Q: The target is a LysM domain-containing protein from Paenibacillus, possibly just part of the full chain. Where does this 76-residue minibinder sit on it?

Target: MSHTVRPGESLYLIAQMYHVDWRDIANANGIMSPYNIYPGQVLIIPGGGSPKGGTCHHHVVQKGESLHIIATYYGTTWQTLAAMNHIKNPDLINPGLLLKIPC

Starting binder: SSEEESLREETRLTQELYRQQNETFHRYMRRIAAVARRLSGGAAAAAEAAILRAMDREMKRLKEDFERKLRRVRAR

A model of the two together, with the target as the first chain:
């Protein structure tokens, strides 16, 4: 899978989003010391996710998104997302909320 | 409600952690870049490895601090 770098992101932040080691992203993309990345750069994210039952991705809620829409995008259920993220009321997800996405 | 306030506080804590980790990564990469200008070969590799180990330790401390704060919010 791939990720387009946004302003202010680092390899470390992107690696956290995809639950991989930032060094693996660097290696997969030929990024060497001092590990600079730039907005608009497309990074290959290697398949090295979390152990089963863990977090594979993080998703920052965008304006207009619901838990159902986000779950559909990642191939999971809103119930799974709500449980994993300790969301008691799915109507209370606001833009900027960081969601853990299961594997 | 207090549930809504708790969720908002967890969100703030998570976003703060990612901001801190992102800033920390950039700070250590600047140190690596300075080493690369100054050293070469094995000396540069050794210095880079030491800087990365220091960064990994700081990242762990940030995560542990976040987890403590998160437990306090969830206990309320």
């Amino acid at each position: 899978m791939s990720h387009t770098v946004r302003p202010g992101e680092s390899l470390y932040l992107i690696a956290q989003m995809y639950h991989v080691d930032w060094r693996d992203i660097a290696n997969a993309n030929g990024i060497m010391s001092p590990y600079n990345i730039y907005p608009g750069q497309v990074l290959i994210i290697p398949g090295g996710g979390s152990p089963k039952g863990g977090t594979c991705h993080h998703h920052v809620v965008q304006k207009g998104e619901s838990l159902h829409i986000i779950a559909t995008y990642y191939g999971t259920t809103w119930q799974t997302l709500a449980a994993m993220n300790h969301i008691k009321n799915p109507d209370l997800i606001n833009p900027g909320l960081l969601l853990k996405i299961p594997c | 409600s207090s549930e809504e306030e708790s969720l908002r506080e967890e969100t703030r804590l998570t976003q703060e952690l990612y901001r801190q980790q992102n800033e920390t990564f950039h700070r250590y990469m600047r140190r690596i870049a300075a080493v690369a200008r100054r050293l070469s070969g094995g000396a540069a590799a050794a210095a880079e490895a030491a800087i990365l180990r220091a960064m990994d330790r700081e990242m762990k401390r940030l995560k542990e601090d976040f987890e403590r704060k998160l437990r306090r919010v969830r206990a309320r």

A: Its two helices lie against a site built from the target's helical residues L11, Y12, L13, Q16, W22 and R23, with loop residues G8 to S10 and S33 to Y35 alongside. All structures and outcomes here are computed predictions, not laboratory measurements.

Q: Taking the starting binder as the current lead, what does E48->A do?

A: It is expected to hurt. E48, on the binder's second helix, hydrogen bonds to the target's Y35. Alanine cannot make that bond, which may be why the mutant has no reliable placement.

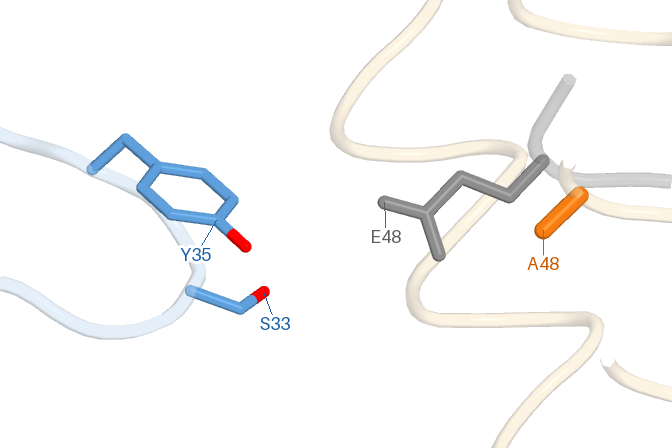
E48->A beside the target's S33 and Y35, with the old side chain gray, the new one orange and target residues blue. Each close-up shows one of several predicted models, with close polar atoms joined by dashes; a bond that most other predictions lack is treated as absent in the text.

Q: What about E4->F, N22->K and L52->D together?

A: Predicted affinity is lower, and the pose becomes uncertain. E4 has no stable contact, but N22, on the first helix, hydrogen bonds to the backbone of the target's G8 and S10 and to the S10 side chain. Lysine is unlikely to reproduce that pattern, and aspartate puts a charge where L52 meets the target's W22. Either could be responsible.

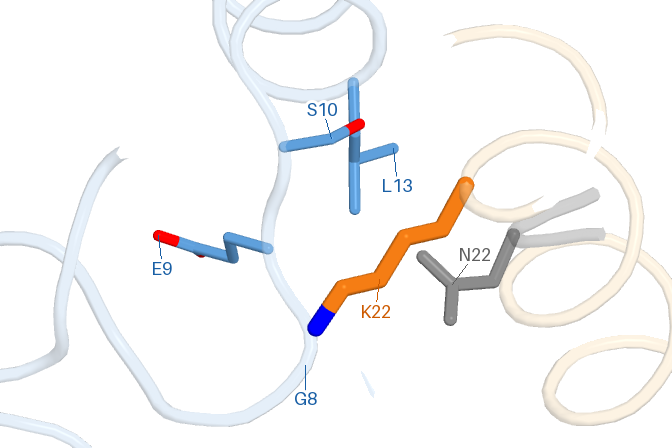
N22->K near the target's G8, E9, S10 and L13.

Q: And L52->Q alone?

A: It performs about the same in silico. Glutamine still lies against the target's W22 and adds a hydrogen bond to its R23. The pose shifts, though, and binder N22 loses its bond to the target's S10 backbone while binder H26 loses touch with that serine. Gains and losses may cancel, so L52 stays.

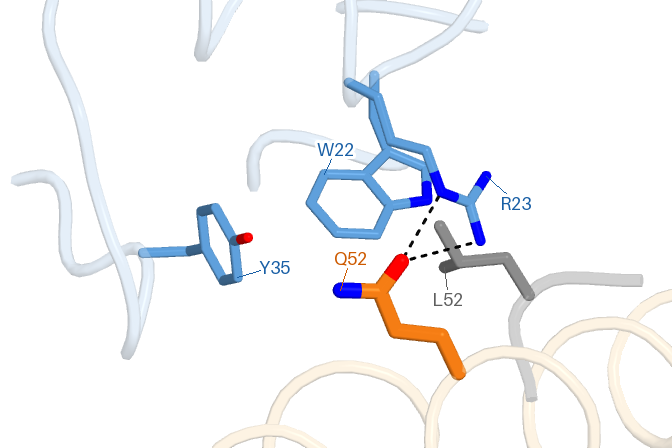
L52->Q with the target's W22, R23 and Y35.

Q: How does L7->M fare?

A: Predicted affinity is essentially unchanged. L7, early in the first helix, has no consistent partner here. Methionine reaches the target's H59 and Y73 in a shifted pose, without evident benefit, and is not kept.

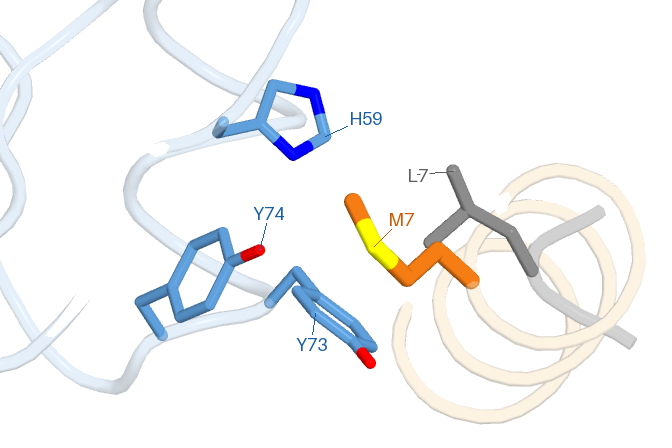
L7->M near the target's H59, Y73 and Y74, with the old binder overlaid on the new pose.

Q: Suppose E3->R, A33->G and L52->R are combined?

A: That mutant is less likely to bind, by the model, which cannot place it with confidence. E3 makes no lasting contact. Glycine removes the methyl group that touches the target's P34 and tends to loosen helices, while arginine at 52 brings positive charge near the target's R23. Both are plausible causes, but neither is isolated.

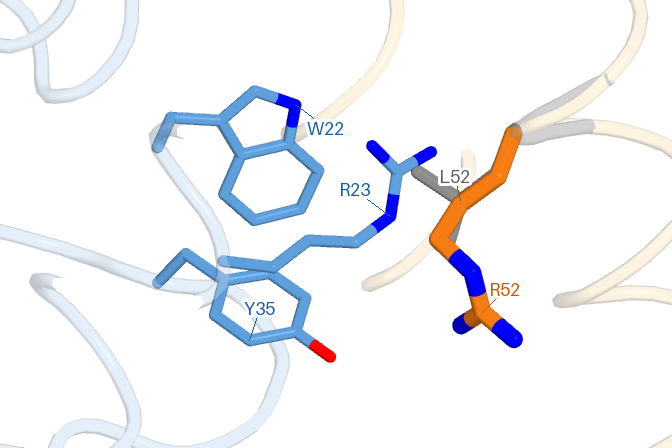
L52->R by the target's W22, R23 and Y35, with the mutant overlaid on the earlier pose.

Q: What happens with M55->W?

A: It underperforms in silico. M55, on the second helix, rests against the target's W22. No dependable pose emerges with tryptophan, suggesting that a large, rigid ring fits poorly where a flexible chain sits.

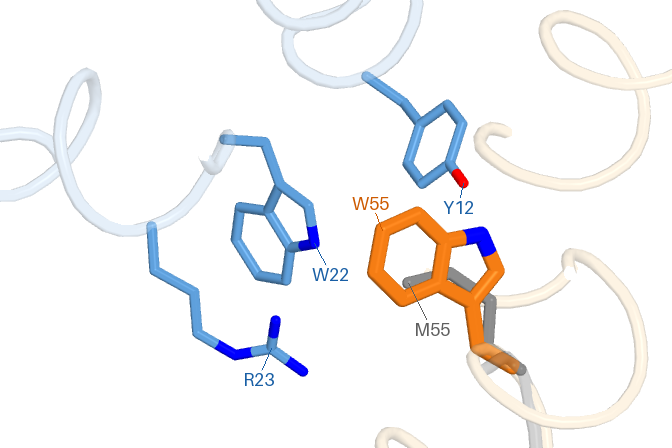
M55->W among the target's Y12, W22 and R23, with the mutant overlaid on the earlier pose.

Q: How about E4->L, F25->Y and I32->K?

A: Predicted affinity is far lower, with no trustworthy pose. F25 nestles among the target's S10, L11, Y12 and W22, where an added hydroxyl may lack room or a partner. Lysine replaces a hydrophobic contact with the target's P34 with a charged chain. These seem likelier causes than the change at E4, which has no steady partner, but the blame cannot be divided.

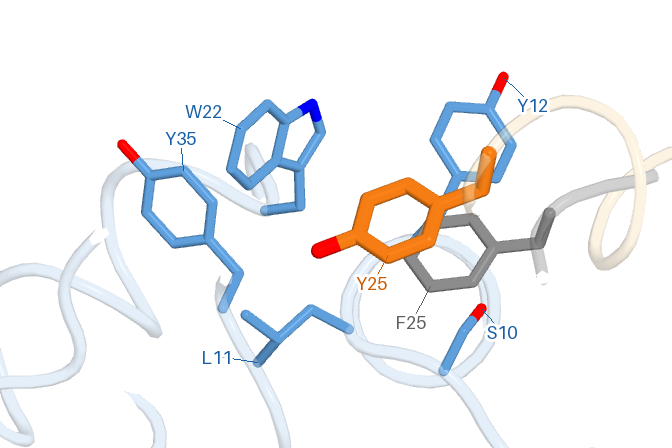
F25->Y with the target's S10, L11, Y12, W22 and Y35.

Q: And Y18->H with D56->N and M59->Q?

A: The mutant is about as likely to bind, by the model. Histidine keeps the contact with the target's L13 and glutamine the one with its Y12, but asparagine loses the salt bridge to its R23. As the pose shifts, binder M55 gains the target's Y12, while binder H26 and I32 lose the target's S10 and P34, respectively. The salt bridge seems dispensable in this combination, which is not adopted.

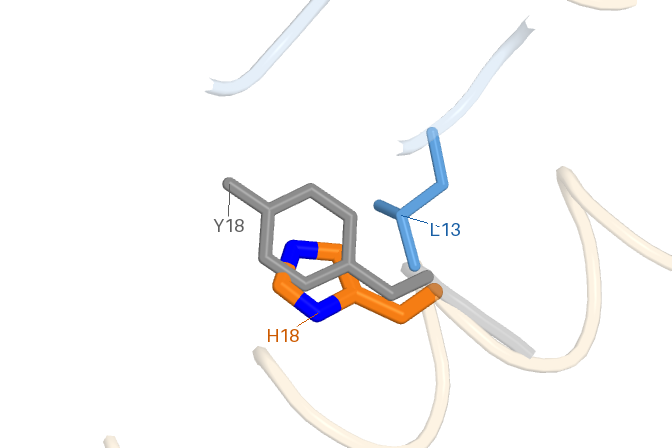
Y18->H beside the target's L13, with the old binder overlaid on the new pose.

Q: Does E3->D matter?

A: It is expected to make little difference. Neither acid engages the target from this spot near the binder's N-terminus, and the charge is conserved. E3 remains.

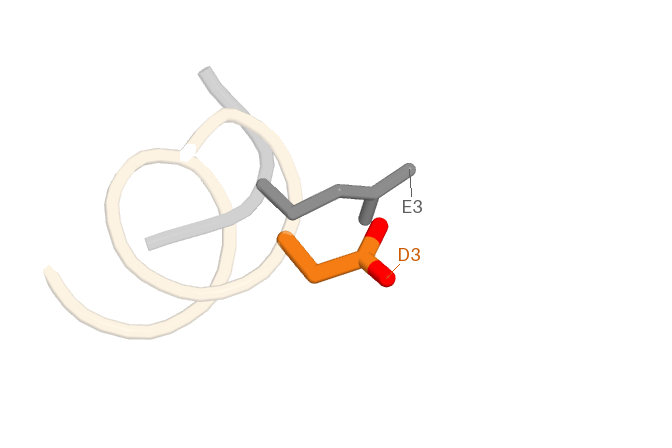
E3->D, with the old binder overlaid on the new pose and no target residue close enough to draw.

Q: What does E48->H do?

A: Predicted affinity holds level, so E48 stays. In a shifted pose, histidine trades the hydrogen bond to the target's Y35 for one to its S33, and touches both residues. Set beside the alanine result, this suggests that the position needs a polar side chain able to reach that loop, though not necessarily an acid.

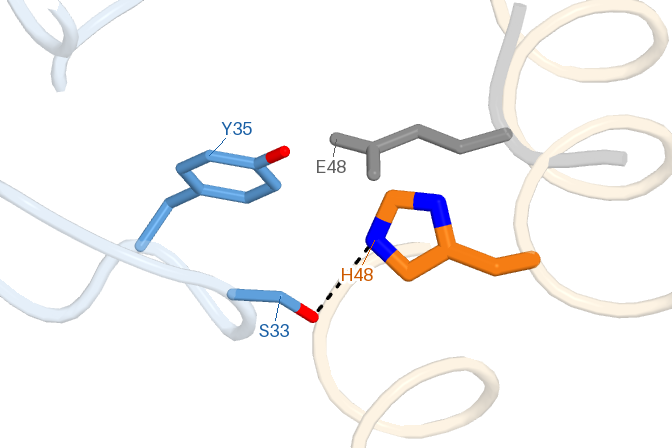
E48->H next to the target's S33 and Y35.

Q: What about H26->F?

A: This mutant outperforms the current lead in silico and replaces it. Histidine, on the first helix, touches only the target's S10, whereas phenylalanine spreads across its G8, E9 and S10. Glycine leaves the loop's backbone exposed, which may suit a flat, nonpolar ring. The pose also adjusts, and binder Q21 gains a hydrogen bond to the target's Q16.

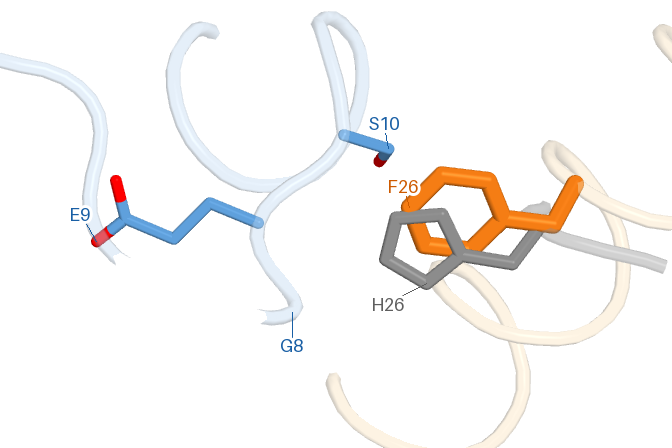
H26->F against the target's G8, E9 and S10.

Q: With F26 in place, how do E10->M, I32->V and A36->R fare?

A: They are expected to help, and all three carry forward. Arginine reaches the target's S33 with a hydrogen bond that alanine cannot offer, and valine keeps the contact with its P34. E10 only grazes the target's H58, and methionine finds no regular partner. The pose moves, costing binder L7 its contact with the target's L98, and binder Y18 and Q21 theirs with its Q16. The new bond may contribute, but no mutation can be credited alone.

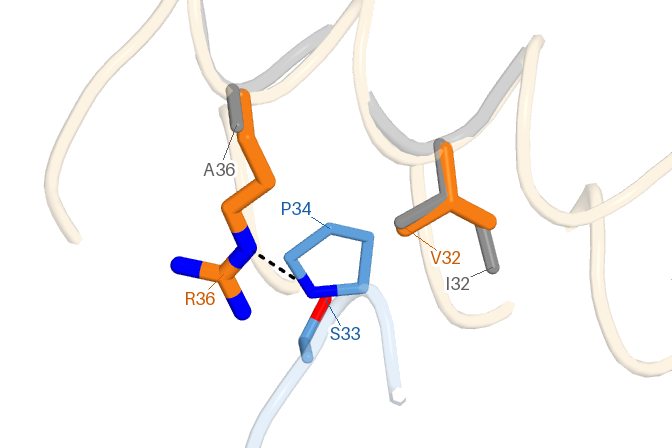
I32->V and A36->R by the target's S33 and P34, with the old binder overlaid on the new pose.

Q: What if L7->M, R36->M and R72->A are added?

A: Predicted affinity barely moves, and the current lead stands. Position 7 loses a faint contact with the target's V60, and position 72 stays out of the interface. Methionine at 36 merely brushes the target's S33, so arginine's hydrogen bond does not look essential.

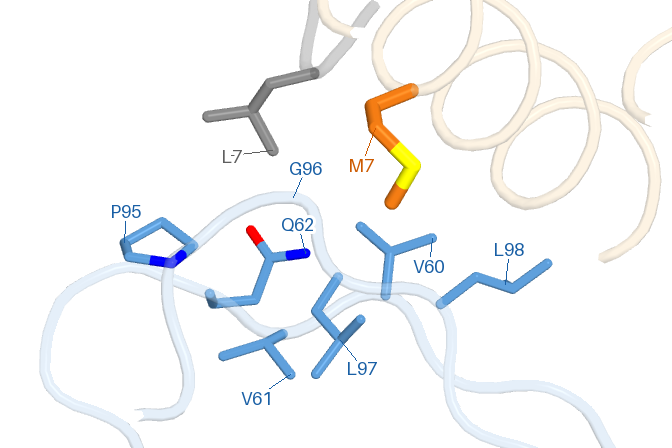
L7->M near the target's V60, V61, Q62 and P95 to L98.

Q: And Q21->H, K63->L and F66->Y?

A: The mutant is much less likely to bind, by the model, and its placement is unresolved. Q21 lies against the target's Y12, where a stiffer ring might fit badly. K63 and F66, on the second helix, have no persistent target contacts, though changing them could affect the binder's own packing. The cause remains open.

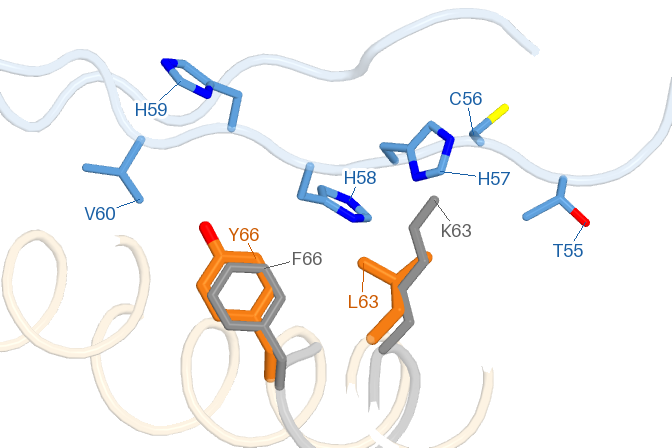
F66->Y and K63->L near the target's T55 to V60.

Q: How do V35->A, S40->G and F66->N do?

A: Predicted affinity is higher, and this mutant becomes the current lead. None of these positions holds a steady target contact before or after, and binder R36 simply goes from hydrogen bonding with the target's S33 to resting against it. The contacts do not explain the gain. Glycine might ease the turn between the helices, but that is conjecture.

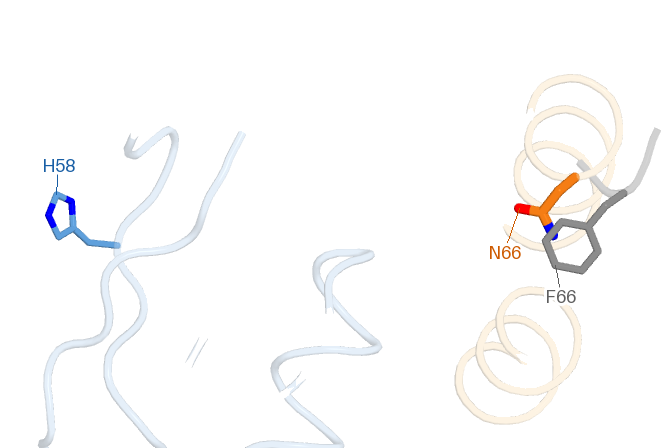
F66->N near the target's H58.

Q: What about Y18->F, V32->M and M59->Y?

A: They are expected to hurt badly, and the model settles on no convincing pose. Y18, now touching the target's L13, Q16 and T77, loses its hydroxyl. Larger side chains replace V32 against the target's P34 and M59 against its Y12. Crowding or the loss of polarity at 18 could be at fault, but the effects cannot be separated.

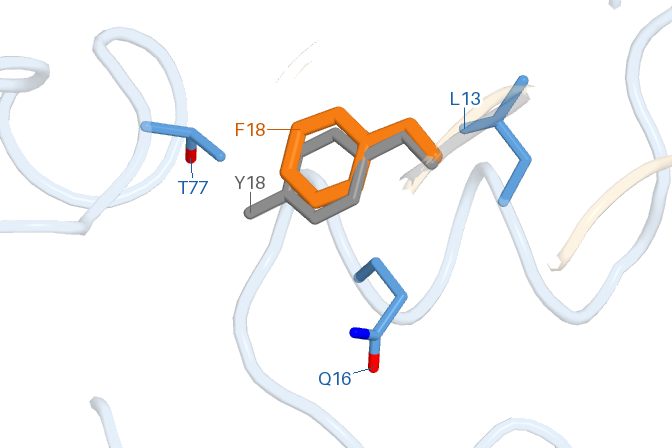
Y18->F with the target's L13, Q16 and T77, the mutant overlaid on the earlier pose.

Q: What does F26->K do?

A: It comes out about even in silico, so F26 is retained. Lysine gives up the ring's broad coverage, but still touches the target's S10 and hydrogen bonds to the backbone of its G8. An aromatic ring is evidently not the only option in the model.

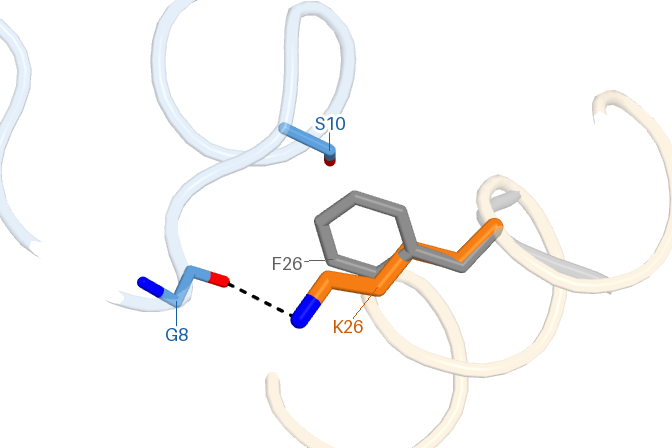
F26->K beside the target's G8 and S10, with the old binder overlaid on the new pose.

Q: And L7->M, F26->H and V32->I together?

A: This mutant underperforms by a wide margin in silico. L7, which now sits against the target's T72 and Y73, becomes a methionine touching its I69 and T72. Histidine exchanges coverage of the target's G8 to S10 loop for a G8 backbone bond and an S10 contact. Isoleucine still meets the target's P34. These modest changes do not readily explain so large a drop.

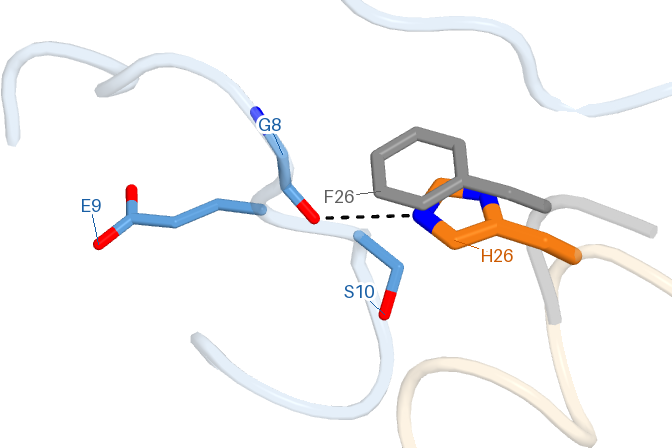
F26->H with the target's G8, E9 and S10.

Q: What about F26->H by itself?

A: Predicted affinity is lower, though by less than in the triple mutant, implying that L7->M, V32->I or both add to that loss. Histidine again bonds to the target's G8 backbone and touches its S10. Lysine does the same without penalty, so these contacts alone do not explain histidine's disadvantage.

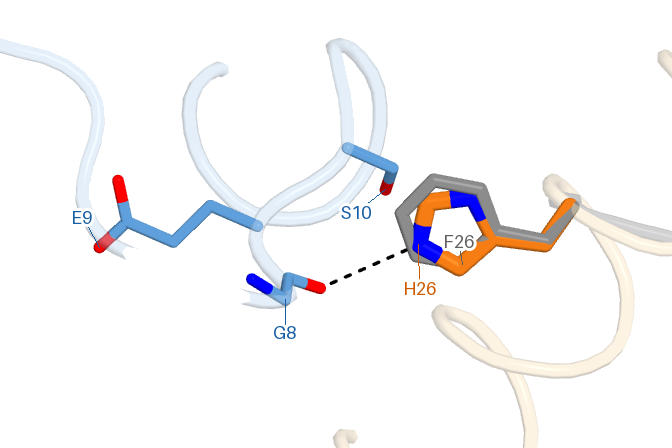
F26->H near the target's G8, E9 and S10, with the old binder overlaid on the new pose.

Q: Which design comes out best overall?

A: The one carrying E10->M, H26->F, I32->V, V35->A, A36->R, S40->G and F66->N. It far outperforms the starting binder in silico, and its interface is predicted with confidence.

Final binder: SSEEESLREMTRLTQELYRQQNETFFRYMRRVAAARRRLGGGAAAAAEAAILRAMDREMKRLKEDNERKLRRVRAR

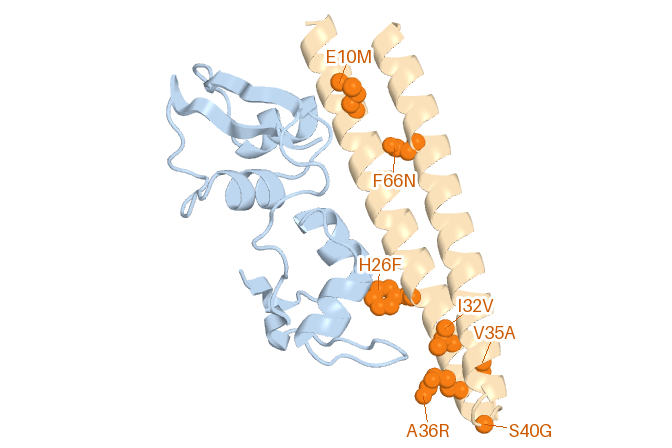
The whole final complex, with the target pale blue, the binder pale orange and side chains that differ from the start as orange spheres.

Q: What does this target want from a binder?

A: The predictions favor a first helix with N22 hydrogen bonding to the target's G8 to S10 loop and F25 seated by its L11, Y12 and W22. At binder position 26, phenylalanine is preferred to histidine, and lysine does about as well as phenylalanine. Binder Y18 and Q21 cover the target's L13, Y12 and Q16, while binder L7 and T11 reach its T72. Nonpolar M29, V32 and A33, with R36 beyond them, line the target's S33 to Y35 loop.

On the second helix, the model favors a polar side chain at 48, glutamate or histidine, that can reach the same loop. Leucine or glutamine at 52 and methionine at 55 suit the target's W22, and methionine at 59 suits its Y12. Binder D56 pairs with the target's R23, though that bridge appears negotiable.

The clearest things to avoid are alanine at 48, tryptophan at 55 and histidine at 26, each predicted to hurt on its own. Charges at 22, 32 or 52, tyrosine at 25 or 59, histidine at 21 and glycine at 33 also warrant caution, although they appear only in mutants with several changes.